# Minibinder variants against 4a-hydroxytetrahydrobiopterin dehydratase

The target is 4a-hydroxytetrahydrobiopterin dehydratase from Chromatiaceae, a member of an enzyme family that helps recycle pterin cofactors.

Target sequence: MRNESHKGESHEGPGWHGWTRRERPLRLERRLEFPDYEATRVFLEQAGELSEAMDVYPNLSFGRTYANLTIFADEDSGELTAQAQTFAERIEQLLG

Starting binder, 91 residues: QSEKRLVVVALEKSGEFTVMTFPKSEEEKAKAAYRELAKEKGVDVDPDIEIERAKAGIGDIETQALKGADEVDPKHQNGIRIGLIEVEPKQ

The two are predicted to dock like this:
Amino acid sequence: MRNESHKGESHEGPGWHGWTRRERPLRLERRLEFPDYEATRVFLEQAGELSEAMDVYPNLSFGRTYANLTIFADEDSGELTAQAQTFAERIEQLLG
Amino acid sequence: QSEKRLVVVALEKSGEFTVMTFPKSEEEKAKAAYRELAKEKGVDVDPDIEIERAKAGIGDIETQALKGADEVDPKHQNGIRIGLIEVEPKQ
């Protein structure tokens, strides 16, 4: 009951809630830790496929059991694009 | 309409990979990022940066990098590798 019902259903926040918004430069950051190498590998494969499907490519740093993703605002507009925000939301859906 | 991408990939001494992706139209930005990363890591850069062509998408590059780190012996942990890779968009 209480565990899964917290997930965005009654919250007012954006769908990329697990991400941190940073300024100068404007960007979204997400740090992920995984229980083992296989979980990390599967996530990176899925994230890469999502990047190609959505044409959004976060900067990545990763090791065997962790990944850090950064999505910068569009240089021309200075804003986080709708595609960037949807990508972050889709990453959260993968994490589930 | 997707365009080709340029991917800067670095394997650091810690075993950490860094991946930065640019549209092909921003080749000079990709090369600047490559040089900046090399400078930060103390790696000499050939003035003529070689662009390698990948047969696989970005997800495969990331997965293969992770797999390669699993096979690194202790002497490779002291090395820093930086590459610039051109990838096709997936259809």
């Amino acid at each position: 009951m209480r565990n899964e019902s917290h997930k965005g259903e009654s919250h007012e926040g954006p769908g990329w809630h697990g991400w941190t918004r940073r300024e100068r430069p404007l960007r979204l950051e997400r740090r992920l830790e995984f229980p083992d190498y296989e979980a990390t590998r599967v996530f990176l494969e899925q994230a890469g496929e999502l990047s190609e499907a959505m044409d959004v490519y976060p900067n990545l740093s990763f090791g065997r059991t962790y990944a850090n993703l950064t999505i910068f605002a569009d240089e021309d507009s200075g804003e986080l694009t709708a595609q960037a925000q949807t990508f972050a939301e889709r990453i959260e859906q993968l994490l589930g | 309409q997707s365009e080709k991408r340029l991917v800067v990939v670095a394997l650091e001494k810690s075993g950490e990979f860094t991946v930065m992706t640019f549209p092909k139209s921003e080749e000079e930005k990709a090369k600047a990022a490559y040089r900046e990363l090399a400078k930060e890591k103390g790696v000499d850069v050939d003035p003529d940066i070689e662009i390698e062509r990948a047969k696989a998408g970005i997800g495969d590059i990331e997965t293969q990098a992770l797999k390669g780190a699993d096979e690194v012996d202790p002497k490779h942990q002291n090395g820093i590798r930086i590459g610039l890779i051109e990838v096709e968009p997936k259809q």

The site on the target combines a strand running from Asn59 to Gly63 with a helical face running from Tyr37 to Glu52. Nearby loops contribute Asp55, Tyr57 and Arg64. The binder pairs its second strand with the target strand and lays its second helix against the helical face.

All structures here are computed, and effects on binding are judged from the predicted interfaces rather than measured. Each mutant is built on, and compared with, the best design so far, called the reference.

## The paired strand and its flanks

The first replacement is Glu16 to Asn, on the binder's second strand, where the glutamate rests against target Ser61 and Tyr66 and hydrogen bonds to the tyrosine. When it is applied, contact with the target should persist about unchanged. Asn16 hydrogen bonds to both residues, so a neutral amide seems able to stand in for the acid. The starting design remains the reference.

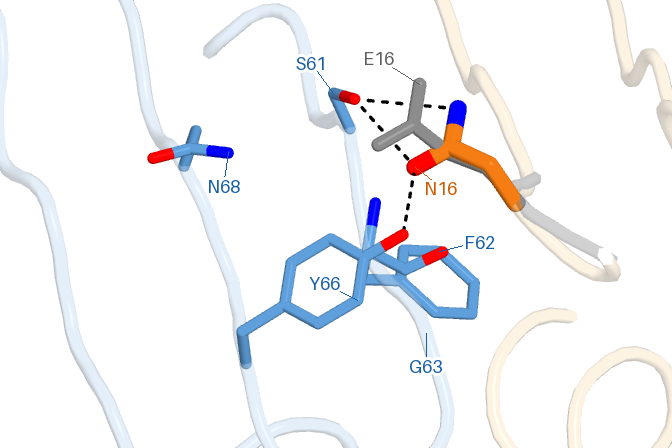
Glu16 to Asn beside target Ser61 and Tyr66, with the old side chain gray, the new one orange and target residues blue. Each close-up shows one of several predicted models, with close polar atoms joined by dashes; only those that persist from model to model count as bonds in the text.

Lys67 to Leu changes a residue of the binder's second helix that only grazes target Tyr37. In this mutant, predicted recognition of the target is intact. The leucine settles against the Tyr37 ring, but this peripheral contact apparently adds little, and it is not kept.

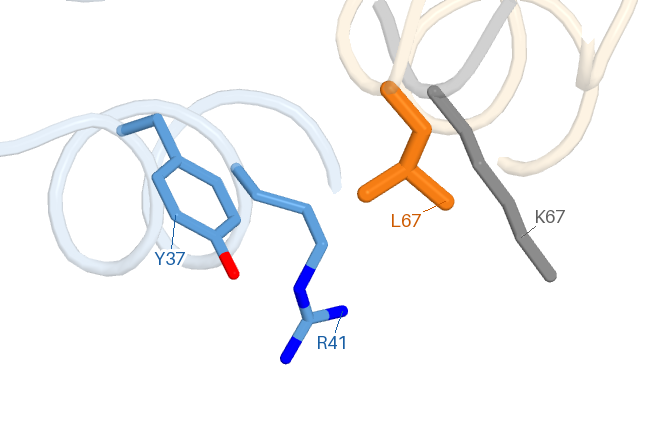
Lys67 to Leu, with target Tyr37 and Arg41.

The next mutant combines Arg5 to Asn, Gly15 to Met and Phe17 to Lys. Arg5, on the binder's first strand, forms a salt bridge with target Asp55 and leans on Tyr57. On the second strand, Gly15 brushes target Phe62, while Phe17 meets it through both packing and a backbone hydrogen bond. The combination appears highly detrimental to predicted binding and is dropped. No reliable pose emerges, so a lost salt bridge and a charge beside the aromatic ring are only candidate causes.

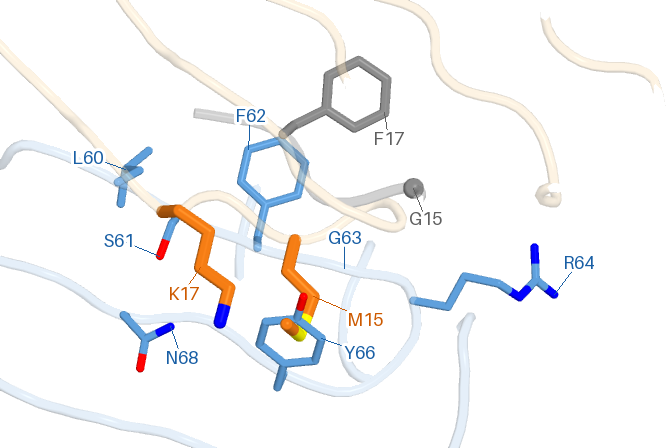
Gly15 to Met and Phe17 to Lys, overlaid on the reference pose near target Ser61, Phe62 and Gly63.

Arg5 to Asp, Thr18 to Lys and Gly57 to Lys also come together. Besides the link from Arg5 to target Asp55 and Tyr57, they involve only faint contacts, from strand residue Thr18 to target Leu60 and Ser61 and from loop residue Gly57 to target Glu52. With all three applied, binding is expected to weaken greatly, and none is kept. The binder cannot be placed with confidence. Asp5 may repel target Asp55, though the lysines could also contribute.

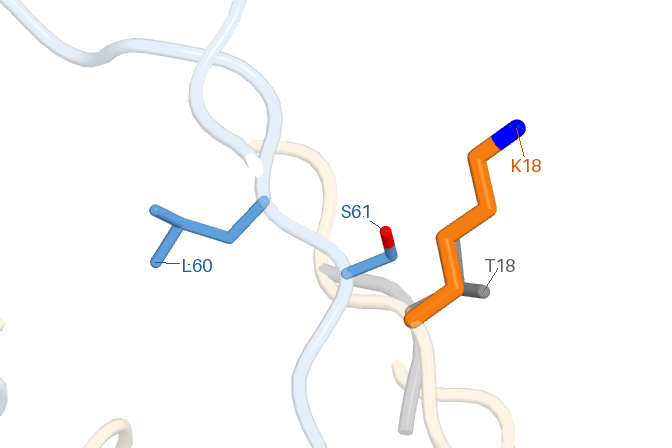
Thr18 to Lys, overlaid on the reference pose beside target Leu60 and Ser61.

Glu16 to Asp keeps the charge but shortens the binder side chain that spans target Ser61 and Tyr66. Modelled recognition is poorer in this mutant, so Glu16 stays. Asp16 still hydrogen bonds to Tyr66 but misses Ser61, and binder Leu66 loses target Thr40. Since the similarly short asparagine is tolerated, length alone is an unlikely explanation, and the missing serine contact may matter more.

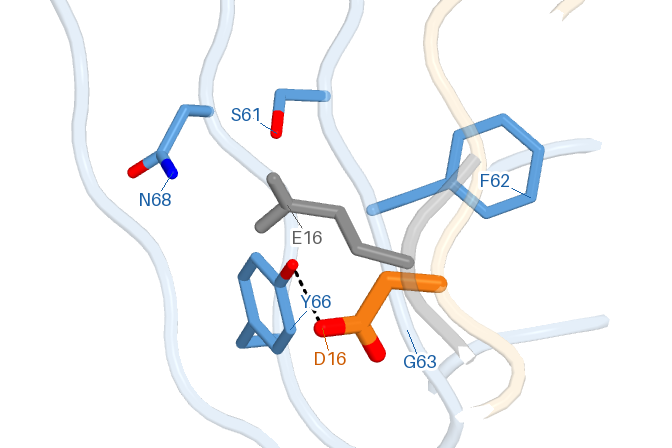
Glu16 to Asp, with target Ser61 and Tyr66.

## Around target Phe62 and Asp55

Leu66 to Tyr alters a residue of the binder's second helix that nestles among target Tyr37, Thr40, Arg41, Leu44 and Phe62. The replacement appears inconsequential for predicted binding and is not adopted. Of those partners, the tyrosine keeps only Tyr37. Binder Ile58 also loses its backbone hydrogen bond to target Glu52 and binder Glu62 leaves target Leu60, while binder Lys90 gains a salt bridge to target Glu49. The contacts do not readily explain why these losses cost so little.

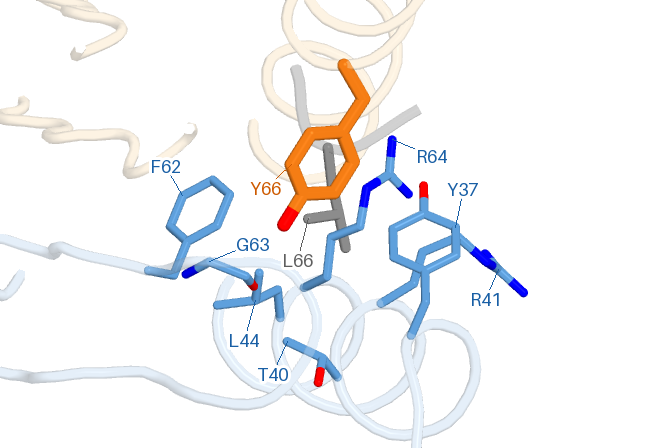
Binder Leu66 to Tyr among target Tyr37, Thr40, Arg41, Leu44 and Phe62.

Phe17 to Leu trims the binder residue that lies against target Phe62 and pairs with its backbone. When this replacement is applied, the modelled interaction should strengthen. Leu17 preserves both contacts, and binder Leu66 trades target Thr40 for Gly63. A smaller hydrophobic side chain may fit more easily beside the target ring. This mutant becomes the reference.

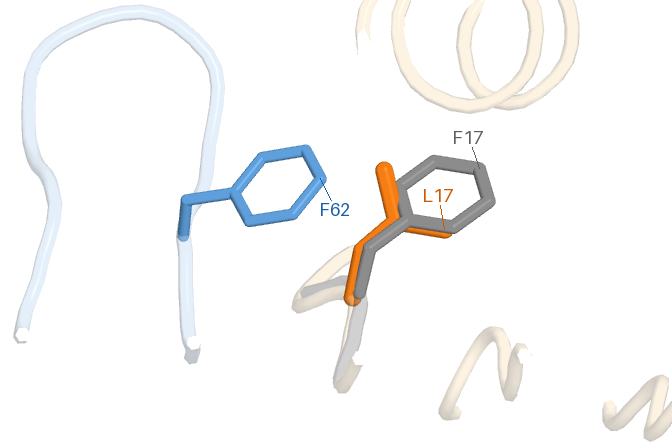
Phe17 to Leu, with target Phe62.

Glu16 to Leu puts a nonpolar group where the binder touches target Ser61 and hydrogen bonds to Tyr66. In this mutant, computed recognition is poorer, and the reference stands. The leucine touches only Tyr66 and its side chain cannot hydrogen bond, suggesting that hydrophobic contact alone is not enough here.

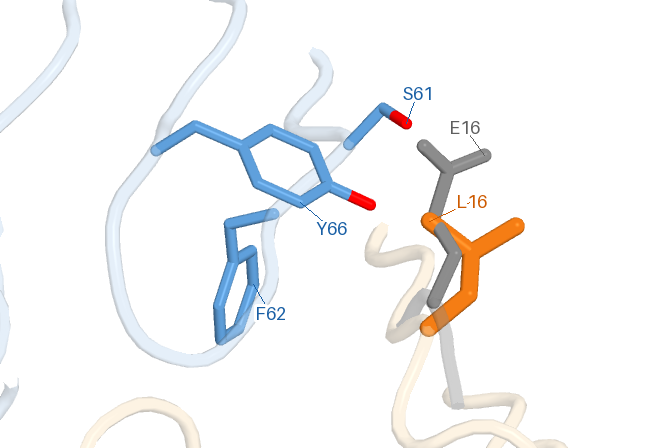
Glu16 to Leu, with target Ser61, Phe62 and Tyr66.

Arg5 to Met exchanges the binder's partner for target Asp55 and Tyr57 for a long, uncharged side chain. It appears severely detrimental to predicted binding and is discarded. No dependable pose remains to inspect. Methionine could in principle lie against a tyrosine but cannot form a salt bridge, so the missing positive charge is the likely cause. That loss could also be enough to account for both earlier triple mutants.

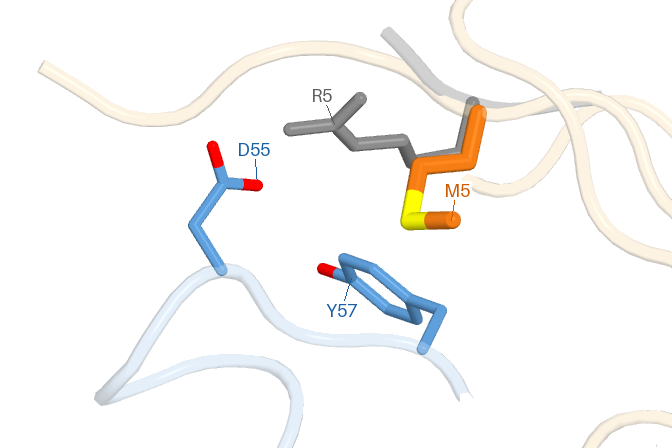
Arg5 to Met, overlaid on the reference pose beside target Asp55 and Tyr57.

Glu16 to Gly removes the binder side chain that reaches target Ser61 and Tyr66. With this replacement, binding is predicted to weaken sharply, so Glu16 is again retained. The glycine loses both partners and merely skims target Phe62. Its flexibility may also loosen the strand that pairs with the target.

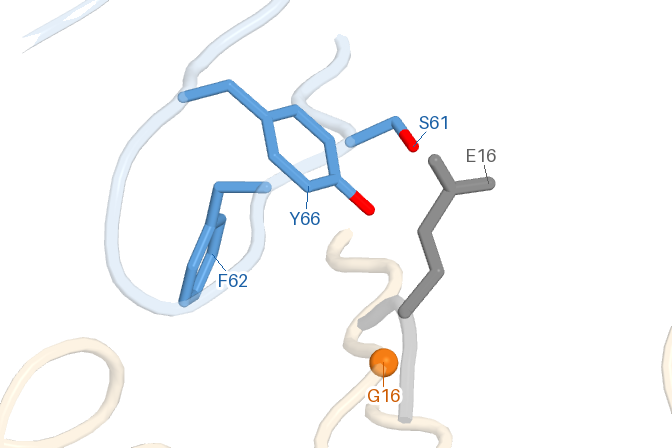
Glu16 to Gly, with target Ser61, Phe62 and Tyr66.

## The helical face

Thr63 to Ala, Leu66 to Phe and Asp70 to Leu alter successive turns of the binder's second helix. In the reference, Thr63 touches target Arg41, Leu44 and Glu45, Leu66 touches target Tyr37, Phe62 and Gly63, and Asp70 forms a salt bridge with target Arg64. Predicted recognition is poorer in this mutant, which is set aside. None of the new residues holds a stable contact, and binder Ile58 no longer rests on target Glu52. The helix probably sits less well, but no single replacement can be blamed.

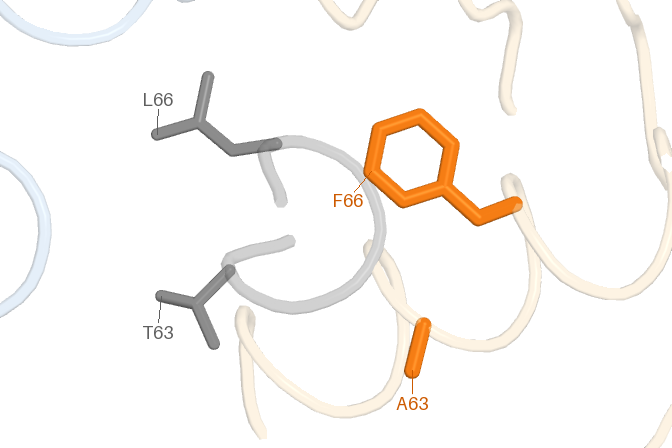
Leu66 to Phe and Thr63 to Ala, with the reference binder overlaid on the mutant's pose.

Glu62 to Tyr, on the same binder helix, replaces an acid that lies against target Leu60. It appears beneficial to predicted binding. Tyr62 keeps that contact and extends to target Leu44 and Gly48, although binder Val19 loses its packing against Leu60. An aromatic ring plausibly suits this nonpolar patch better than a carboxylate, and the target glycine leaves room for it. The mutant becomes the reference, carrying Leu17 and Tyr62.

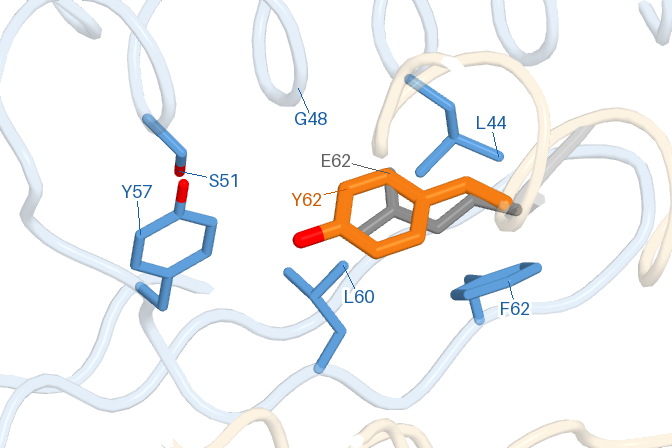
Binder Glu62 to Tyr, with target Leu44, Gly48, Leu60 and Phe62.

Lys67 to Phe places a ring at the binder position that just reaches target Tyr37. When it is applied, modelled binding should remain much the same. The phenylalanine makes equally faint contact, consistent with a position at the rim of the interface. Lys67 stays.

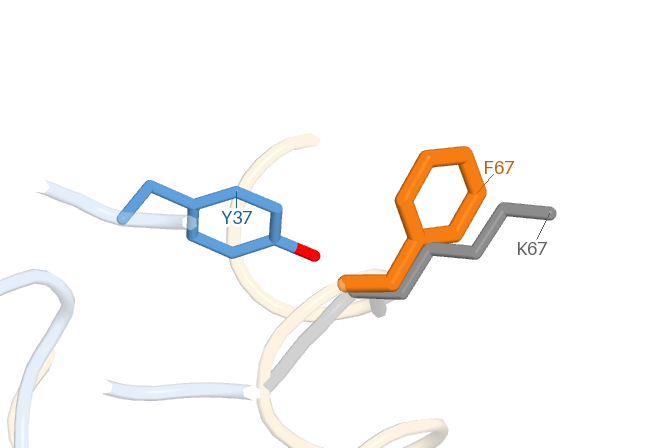
Lys67 to Phe, with target Tyr37.

## Across the strand and helix contacts

Arg5 to Lys, Leu17 to Val and Lys29 to Thr are made together. In the reference, Arg5 engages target Asp55 and Tyr57, Leu17 pairs with target Phe62, and Lys29, on the binder's first helix, forms a salt bridge with target Glu75. Predicted recognition is better in this mutant, and all three replacements enter the reference.

Lys5 and Val17 keep their predecessors' contacts, while Thr29 has no lasting partner. Binder Val19 regains its packing against target Leu60, binder Ile58 reaches target Gly48, and binder Tyr62 reaches target Phe62. Binder Glu16 keeps only its hydrogen bond to target Tyr66. Valine is compact and favors strands, so it may let the hydrophobic surfaces close up, but its share of the gain is not isolated.

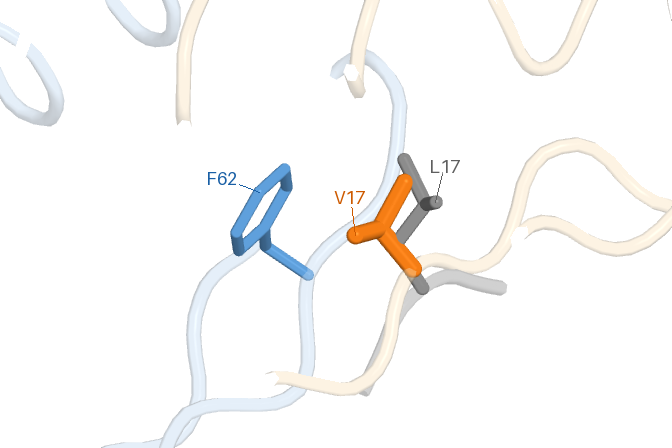
Leu17 to Val, with target Phe62.

Another mutant combines Lys5 to Arg, Val19 to Ile and Thr63 to Ala. Lys5 meets target Asp55 and Tyr57, Val19 pairs with the backbone of target Leu60 and touches both it and Phe62, and Thr63 lies against target Arg41 and Glu45. The set appears inconsequential for computed binding and is not carried forward. Arg5 and Ile19 reproduce the old contacts, while Ala63 keeps only Glu45. These positions seem to accept modest changes, although opposing effects could be cancelling.

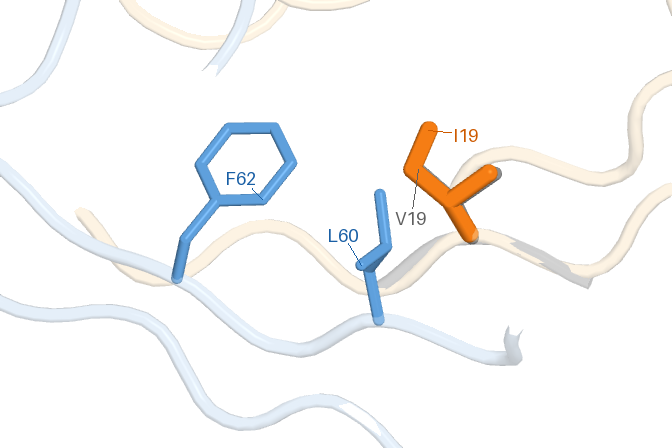
Val19 to Ile, with target Leu60 and Phe62.

Ile58 to His changes a residue of the binder's second helix that fits against target Gly48, Glu52 and Tyr57 and makes a backbone hydrogen bond to Glu52. When it is applied, binding is expected to weaken greatly, so Ile58 stays. His58 finds no stable contact and the binder shifts. Its Asp60 moves from target Glu45 to Gly48 and its Ile61 takes over Glu52, while its Val19 and Tyr62 lose target Phe62 and Leu44, respectively. The flat, more polar ring probably cannot fill the space that isoleucine occupies.

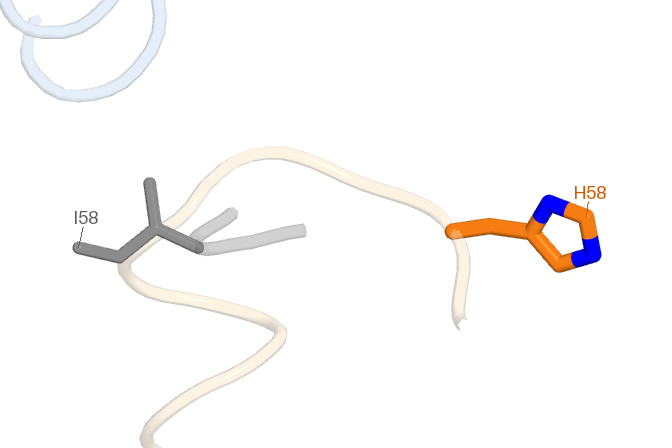
Ile58 to His, with the reference binder overlaid on the mutant's pose.

## The whole interface

The best design overall carries Arg5 to Lys, Phe17 to Val, Lys29 to Thr and Glu62 to Tyr. Its predicted binding is far better than that of the start, and its interface is modelled with confidence.

Final sequence: QSEKKLVVVALEKSGEVTVMTFPKSEEETAKAAYRELAKEKGVDVDPDIEIERAKAGIGDIYTQALKGADEVDPKHQNGIRIGLIEVEPKQ

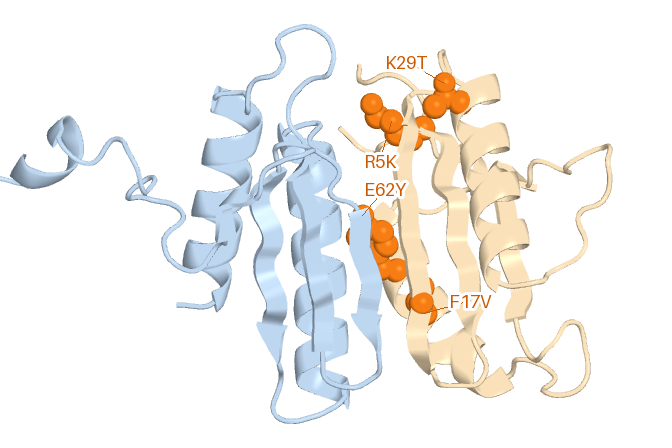
The final complex, with the target pale blue, the binder pale orange and side chains that differ from the start as orange spheres.

The predictions favor a binder strand that pairs with the backbone of target Leu60 and Phe62 and carries aliphatic side chains there: leucine or valine at position 17, and valine or isoleucine at 19. On either side, they favor lysine or arginine at binder position 5, facing target Asp55 and Tyr57, and glutamate or asparagine at 16, hydrogen bonding to target Tyr66.

On the binder helix, they favor isoleucine at 58 and tyrosine at 62, which together cover the surface between the target's helix and strand. Binder Thr63, Leu66 and Asp70 extend the contact toward target Tyr37 and Arg64, with some latitude at 63 and 66. Hydrophobic replacements at 67 offer no clear gain, and the salt bridge from 29 seems dispensable.

The changes to avoid in the binder, as far as the predictions go, are loss of the positive charge at 5, histidine at 58, and aspartate, leucine or especially glycine at 16. Combining Ala63, Phe66 and Leu70 is also disfavored.